Scientist: How does the starting nanobody sit on its target, a DUF4177 domain-containing protein from Shewanella?

Target: MIPFTITRLHTNFGIIKAKGLWEAQAVDSTQVNVLEQLSTDGWVELDVLHPANGQFIAAISPLVFQHLLSQQNA

Starting design: QVQLVESGGGLVQAGGSLRLSCAASGFTVIDYNMAWFRRAPGKEREFVAAIPAERGSTFYTDSVKGRFTISRDHAKNTVSLQMNSLRPEDTAVYYCAAYRVLKLENGRLFTWYWGQGTRVTVSA

Folding the sequences together gives this model.
Amino acid sequence: MIPFTITRLHTNFGIIKAKGLWEAQAVDSTQVNVLEQLSTDGWVELDVLHPANGQFIAAISPLVFQHLLSQQNA
Amino acid sequence: QVQLVESGGGLVQAGGSLRLSCAASGFTVIDYNMAWFRRAPGKEREFVAAIPAERGSTFYTDSVKGRFTISRDHAKNTVSLQMNSLRPEDTAVYYCAAYRVLKLENGRLFTWYWGQGTRVTVSA
Repeated sequence: MIPFTITRLHTNFGIIKAKGLWEAQAVDSTQVNVLEQLSTDGWVELDVLHPANGQFIAAISPLVFQHLLSQQNA
Repeated sequence: QVQLVESGGGLVQAGGSLRLSCAASGFTVIDYNMAWFRRAPGKEREFVAAIPAERGSTFYTDSVKGRFTISRDHAKNTVSLQMNSLRPEDTAVYYCAAYRVLKLENGRLFTWYWGQGTRVTVSA
């Protein structure tokens, strides 16, 4: 897996920033280690391991994946 | 072993409707997050719609909102994509996907399983 950084991604759930690792060749895995969401007071880190964030993380994962694919083939 | 088999693709005129189906085996569709992606000629795979495992809201890419509906049938172990008001730019191979979110010590790992795809062609 190789590292990725997403500095700004617009989603239906807000604007996010993410860092992690992904499998660029096989396109079968993405690991998110750091996730932030933009609030009125700036970027707020979300605890990716907290159960309350599980549904949000699952909801954004297709958009993270799509974004990484688009950057890979530029 | 996880398998996904898409069906229901075909040729349709602009403004028409089509319903895609994805039959899952090796797992129960309520236990996985399910999604549809599409790949148009000369482009990369793009997200279309998702339905989260159990209690979660469906969501869609902006270009299909109000036209496409993702749904799941527990009894048949299938996921469907109802596509209405089709446009030529919807022409693509449509892929069913299943994914899990695994907890690691320092992050969340998403693992993806993909179907082989079903072709949709929308003529002007």

Colleague: Its CDR3 runs along the target, with binder R108, F110 and W112 making backbone hydrogen bonds to target V32, T30 and D28. Binder F37, F47, Y99 and W112 gather around target P62, on a helix. Numbering is sequential along each chain. All structures and effects on binding here are computed, not measured.

Scientist: Binder F110 rests against target T30, V32, I57 and S61. Give a verdict on F110->K: tighter, looser, or the same?

Colleague: Far looser, as predicted, with no reliable pose. This partly hydrophobic site probably tolerates a charge poorly.

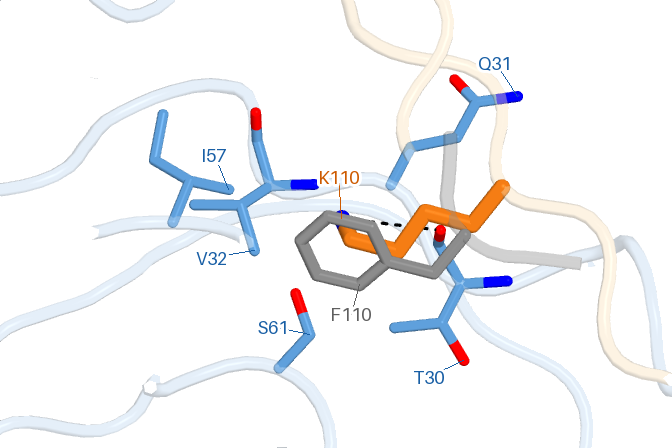
F110->K, with the old side chain gray, the new one orange, and target T30, V32, I57 and S61 blue. In every panel, a dashed line is a polar contact in that particular model; the text follows the consensus of the predictions, so the two can differ.

Scientist: Binder N106 bonds to target Q31 and N33, R108 touches target V32, V48 and I57, and L109 meets target Q31. Tell me if N106->K + R108->E + L109->I compromises binding.

Colleague: Yes, predicted binding is badly compromised. No dependable pose emerges, so the contacts cannot say which change is responsible.

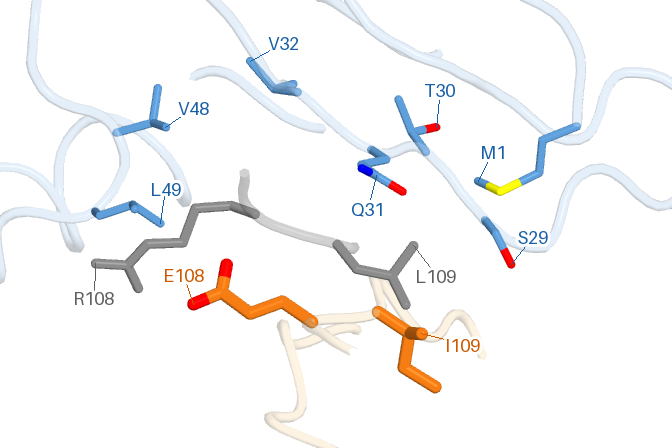
R108->E and L109->I laid onto the earlier pose, near target Q31, V32 and V48.

Scientist: Binder K103 touches target L49, N106 bonds to target Q31 and N33, and W112 spans target D28, S61, P62 and F65. Would you estimate that K103->M + N106->L + W112->S strengthens, weakens or preserves binding?

Colleague: Weakens it greatly, by this estimate, and the mutant cannot be placed with confidence. Losing the broad tryptophan ring is a plausible cause, though it isn't isolated.

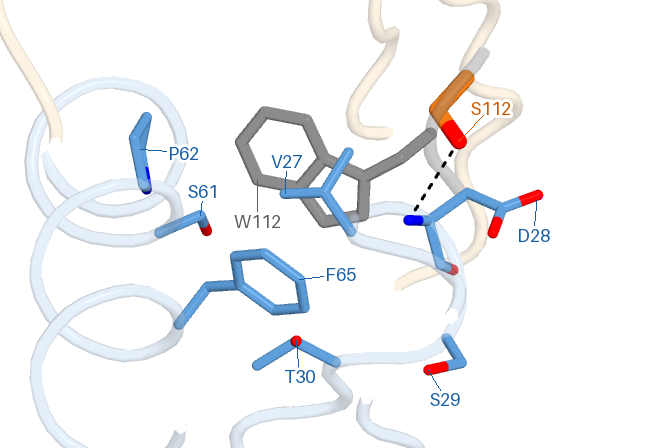
W112->S near target D28, S61, P62 and F65.

Scientist: Binder P52, in CDR2, has no stable contact, while K103 and R108 reach the target's V48 and L49 loop. Your verdict on P52->L + K103->W + R108->V?

Colleague: Tighter, as modelled, making this the best design so far. L52 meets target Q55 and A58, and W103 lies on target L49 and bonds to the V48 backbone. V108 keeps the backbone bond to target V32 and still touches V48. Added hydrophobic packing may help, but no single change can take the credit.

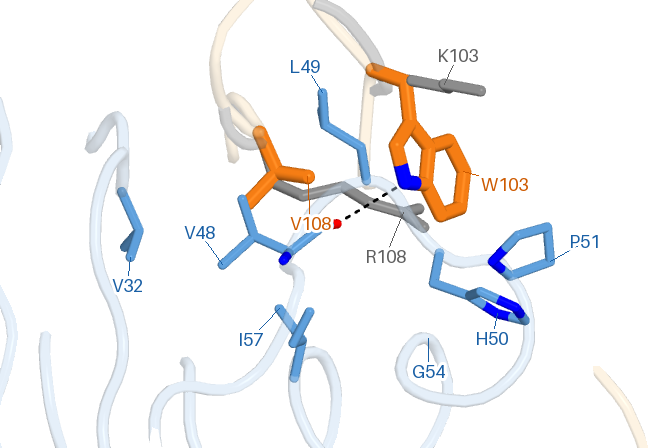
R108->V and K103->W near target V32, V48 and L49.

Scientist: In that design, binder E54 bonds to target Q55, Y99 bonds to the target's A58 backbone and covers S61 and P62, and F110 pairs with target T30. Does E54->R + Y99->M + F110->P compromise binding?

Colleague: Yes, severely in the prediction, leaving no trustworthy pose. Proline lacks the backbone NH used in strand pairing, and methionine lacks tyrosine's ring and hydroxyl. Either could matter.

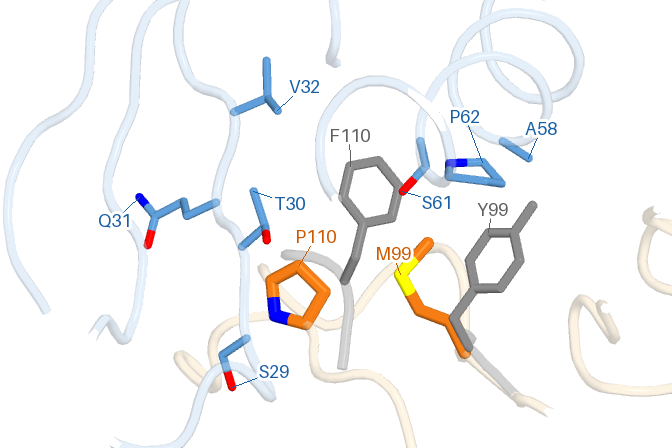
F110->P and Y99->M laid onto the earlier pose, near target T30, A58, S61 and P62.

Scientist: Binder F59 touches target F13 and A59, Y99 lies on the helix, and L104 meets target Q31. What is your estimate for F59->S + Y99->L + L104->I?

Colleague: It weakens binding, by this estimate. I104 still meets target Q31, but S59 only grazes target F13, and L99 hardly reaches target A58 and S61. The smaller side chains probably leave gaps where the rings sat.

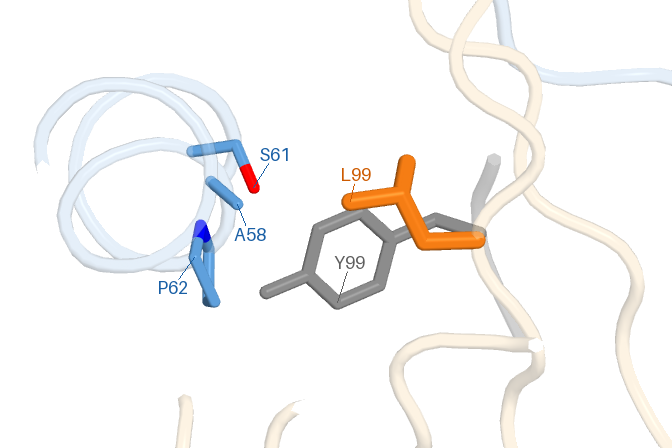
Y99->L near target A58, S61 and P62.

Scientist: With binder Y99 on the helix, L104 on target Q31, and F110 between strand and helix, is Y99->D + L104->H + F110->M tighter, looser, or the same?

Colleague: Far looser, by prediction, with no convincing placement. Burying aspartate against the helix could be costly, though the other changes may contribute.

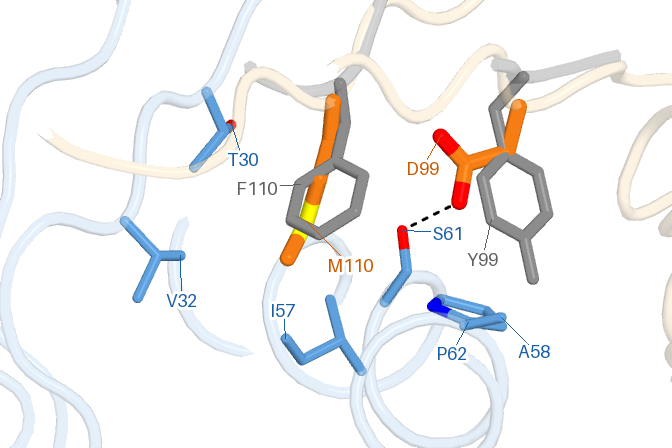
F110->M and Y99->D near target T30, I57, A58 and S61.

Scientist: Binder F110 fills the space by target T30, V32, I57 and S61. Tell me if F110->T compromises binding.

Colleague: It doesn't; predicted binding strengthens, and this becomes the best design so far. T110 keeps the backbone bond to target T30 and adds a hydrogen bond to S61. Binder V101 gains packing on target I57 and A58, and W103 on target G54. A small hydroxyl-bearing residue seems to suit the serine and may let the loop settle closer.

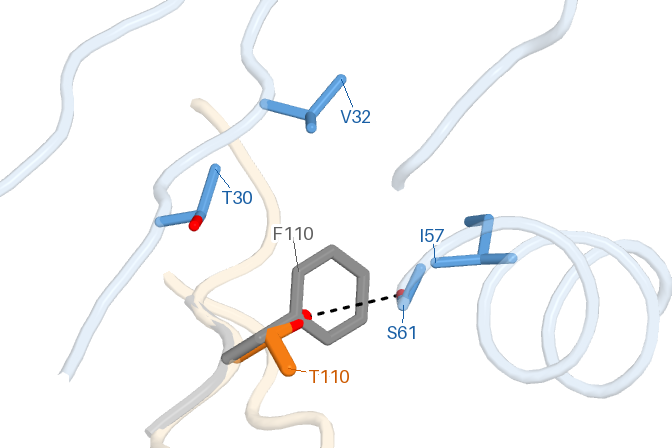
F110->T near target T30, V32, I57 and S61.

Scientist: Binder T111 only brushes target D28 and S29. Does T111->K strengthen, weaken or preserve binding?

Colleague: Roughly preserves it, by this estimate, so T111 stays. Lysine's contact is just as faint, with no salt bridge to target D28.

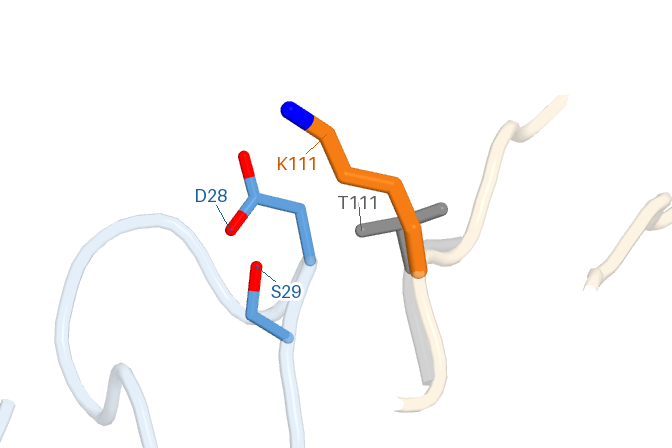
T111->K near target D28 and S29.

Scientist: Binder W103 bonds to the target's V48 backbone and lies against L49 and G54. Your verdict on restoring lysine with W103->K?

Colleague: Tighter, as computed, and this is now the best design so far. K103 lies along target L49 and bonds to its backbone. A flexible side chain may suit this loop, but the contacts don't clearly explain the gain.

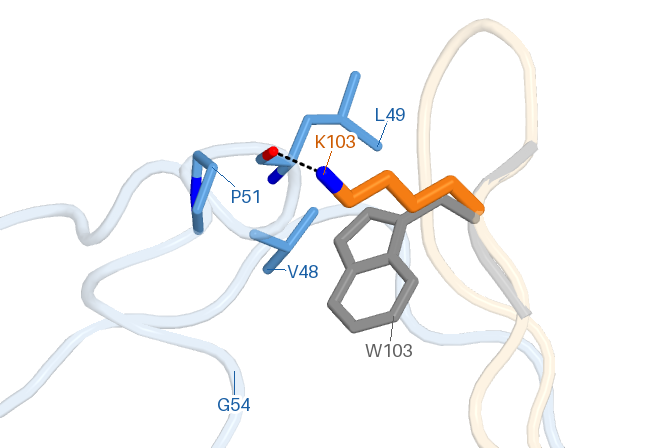
W103->K near target V48, L49 and G54.

Scientist: Binder E54 leans on target Q55. Does E54->S compromise binding?

Colleague: No, predicted binding is intact. Serine hydrogen-bonds to target Q55, apparently an even trade, and the change isn't kept.

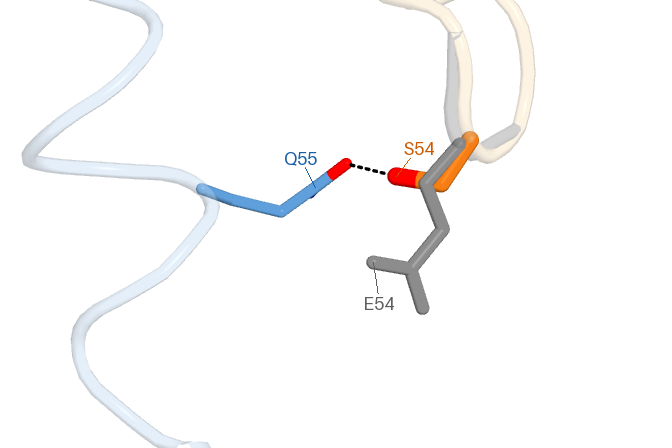
E54->S near target Q55.

Scientist: The binder's N33, in CDR1, just grazes target A58. What is your best estimate for N33->W?

Colleague: It weakens binding greatly, by this estimate, and no reliable pose remains. There is probably too little room for tryptophan beside the helix.

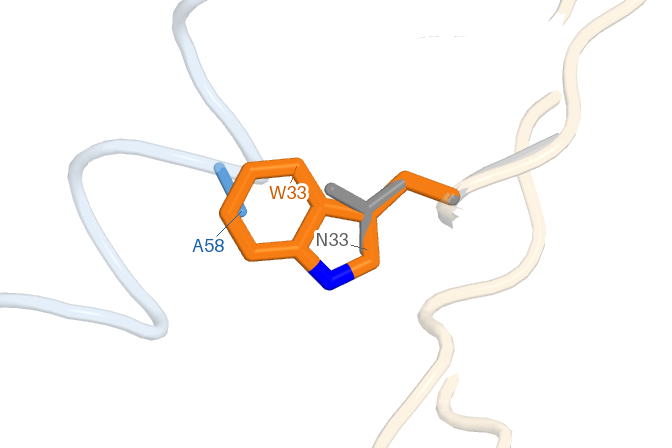
Binder N33->W laid onto the earlier pose, near target A58.

Scientist: Back to binder E54, against target Q55. Is E54->H tighter, looser, or the same?

Colleague: About the same, as predicted, so E54 stays. Histidine makes no lasting contact, suggesting this position contributes little.

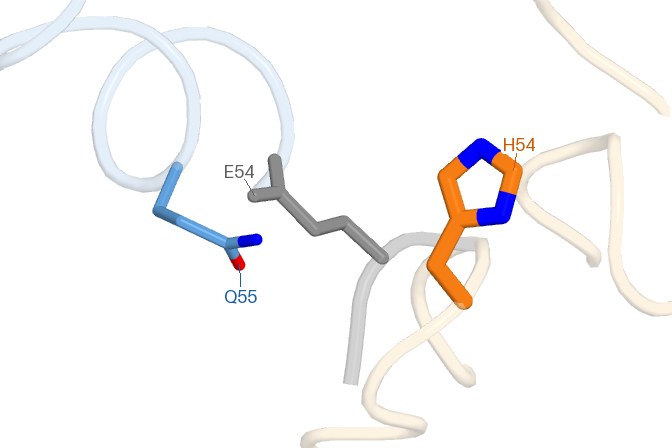
E54->H near target Q55.

Scientist: Binder Y99 covers target A58, S61 and P62, V101 touches target I57 and A58, and E105 brushes target L49. Tell me if Y99->H + V101->T + E105->D compromises binding.

Colleague: Yes, modelled binding suffers badly. H99 only skims the helix, T101 loses contact, and D105 remains marginal. Binder T110 and W114 lose their bonds to target S61 and V27. A poorer fit on the helix probably outweighs a new salt bridge from binder R45 to target D28.

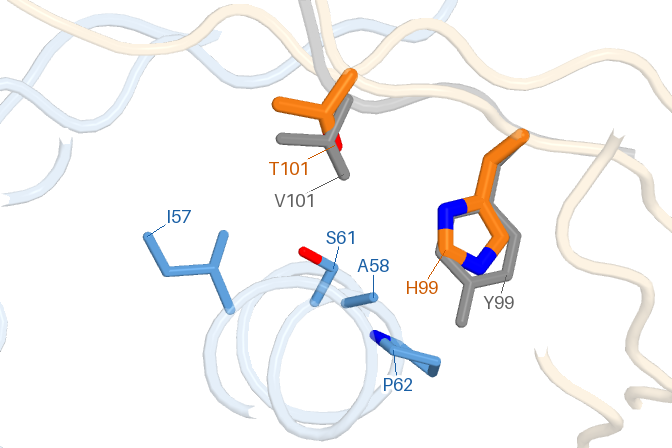
Y99->H and V101->T near target I57, A58, S61 and P62.

Scientist: Binder R55 grazes target Q55, Y99 bonds to target A58, and L104 touches target Q31. Does R55->G + Y99->F + L104->N strengthen, weaken or preserve binding?

Colleague: Weakens it, by this estimate. F99 keeps the packing but loses the hydrogen bond, and G55 has no stable contact. N104 bonds to target Q31, while binder N106 loses its backbone bond to target N33. The missing tyrosine hydroxyl is one plausible cause.

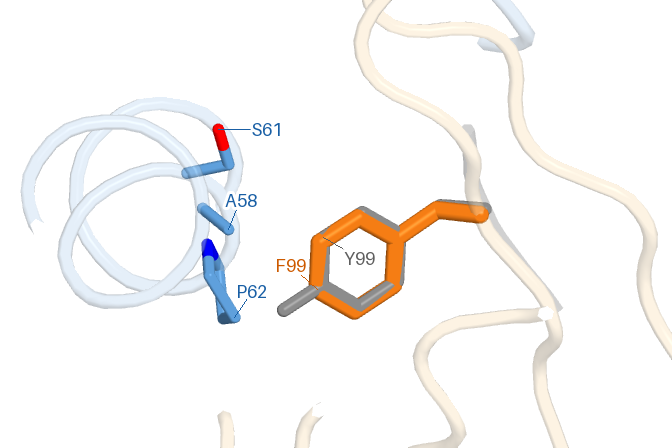
Y99->F near target A58, S61 and P62.

Scientist: Binder E54 meets target Q55, Y99 covers the helix, and E105 brushes target L49. Give a verdict on E54->N + Y99->I + E105->W.

Colleague: Far looser, by prediction, with no dependable pose. Branched isoleucine may be a poor substitute for the flat tyrosine, though its effect isn't separated from the others.

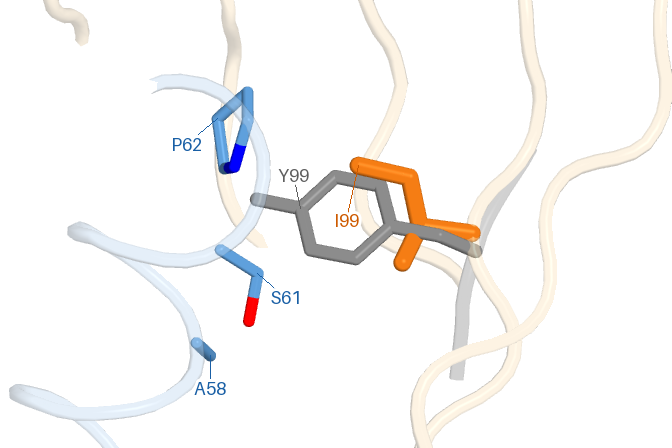
Y99->I near target A58, S61 and P62.

Scientist: Binder K103 holds target L49, L104 touches target Q31, and T110 bonds to target T30 and S61. Does K103->R + L104->G + T110->I compromise binding?

Colleague: No, predicted binding is about level, and the mutant isn't carried forward. R103 reproduces lysine's contacts, while G104 only brushes target L49. I110 keeps the backbone bond and rests against target T30 and S61, perhaps offsetting the lost hydroxyl.

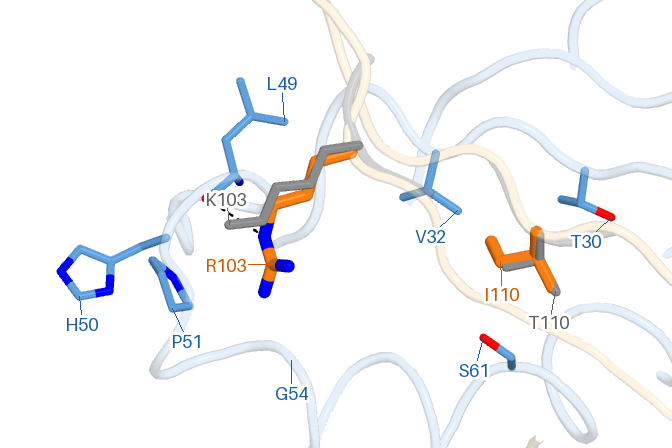
T110->I and K103->R near target T30, L49 and S61.

Scientist: Binder R55 hardly reaches target Q55. What is your estimate for R55->G alone?

Colleague: It preserves binding, by this estimate, and R55 stays. Glycine makes no lasting contact, so the arginine seems dispensable. That points to Y99->F or L104->N as the trouble in the earlier mutant with this change.

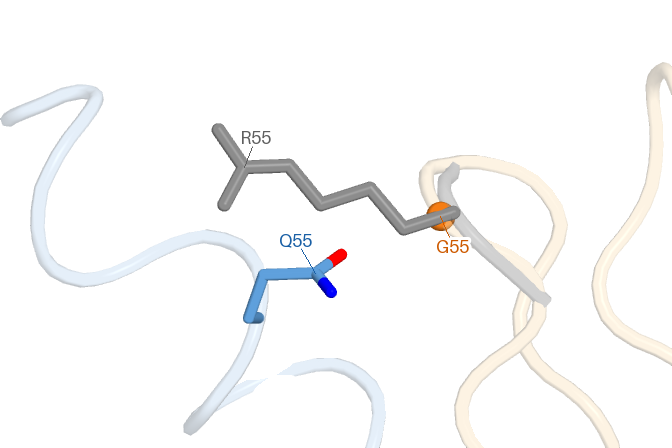
R55->G near target Q55.

Scientist: Binder N33 grazes target A58, E54 meets target Q55, and L109 rests on target Q31. Is N33->S + E54->A + L109->F tighter, looser, or the same?

Colleague: Looser, as modelled. S33 still grazes target A58, A54 loses contact, and F109 shifts to target M1 and S29. Binder T110 loses its bond to target S61, so the larger ring may be displacing the loop, though no change is isolated.

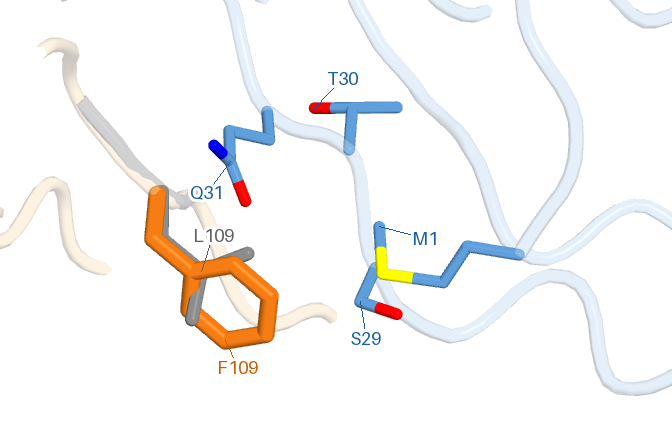
L109->F near target M1, S29 and Q31.

Scientist: Which design comes out best overall?

Colleague: The one carrying P52->L + R108->V + F110->T, predicted to bind far better than the start: QVQLVESGGGLVQAGGSLRLSCAASGFTVIDYNMAWFRRAPGKEREFVAAILAERGSTFYTDSVKGRFTISRDHAKNTVSLQMNSLRPEDTAVYYCAAYRVLKLENGVLTTWYWGQGTRVTVSA

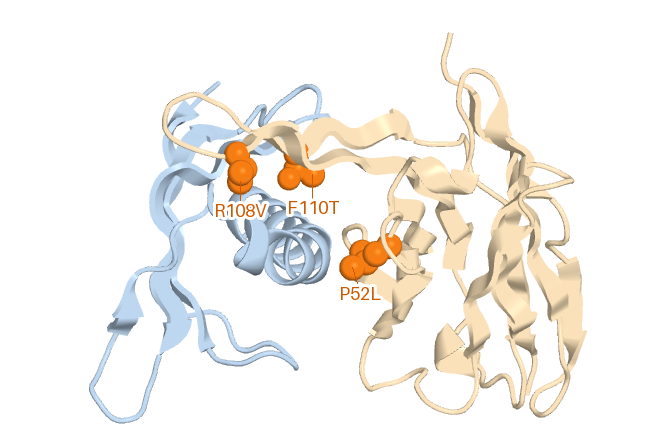
The final complex, with the target pale blue, the binder pale orange, and side chains that differ from the start as orange spheres.

Scientist: So what does this target want from a binder?

Colleague: The predictions favor a CDR3 whose backbone at 108, 110 and 112 pairs with target V32, T30 and D28, while aromatic binder residues F37, F47, Y99, W112 and W114 cover the helix. Tyrosine at binder 99 supplies both a ring and a hydrogen bond, and every mutant replacing it fares worse, though always alongside other changes. At binder 110, threonine is favored over phenylalanine, and isoleucine appears tolerated. At 103, lysine is favored over tryptophan. Hydrophobic L52 and V108 are supported only as a pair, while binder 54, 55 and 111 accept the single changes tried.

The predictions argue against lysine at binder 110 and tryptophan at binder 33. Less certainly, they also disfavor proline at 110 and removing the rings at 99 or 112.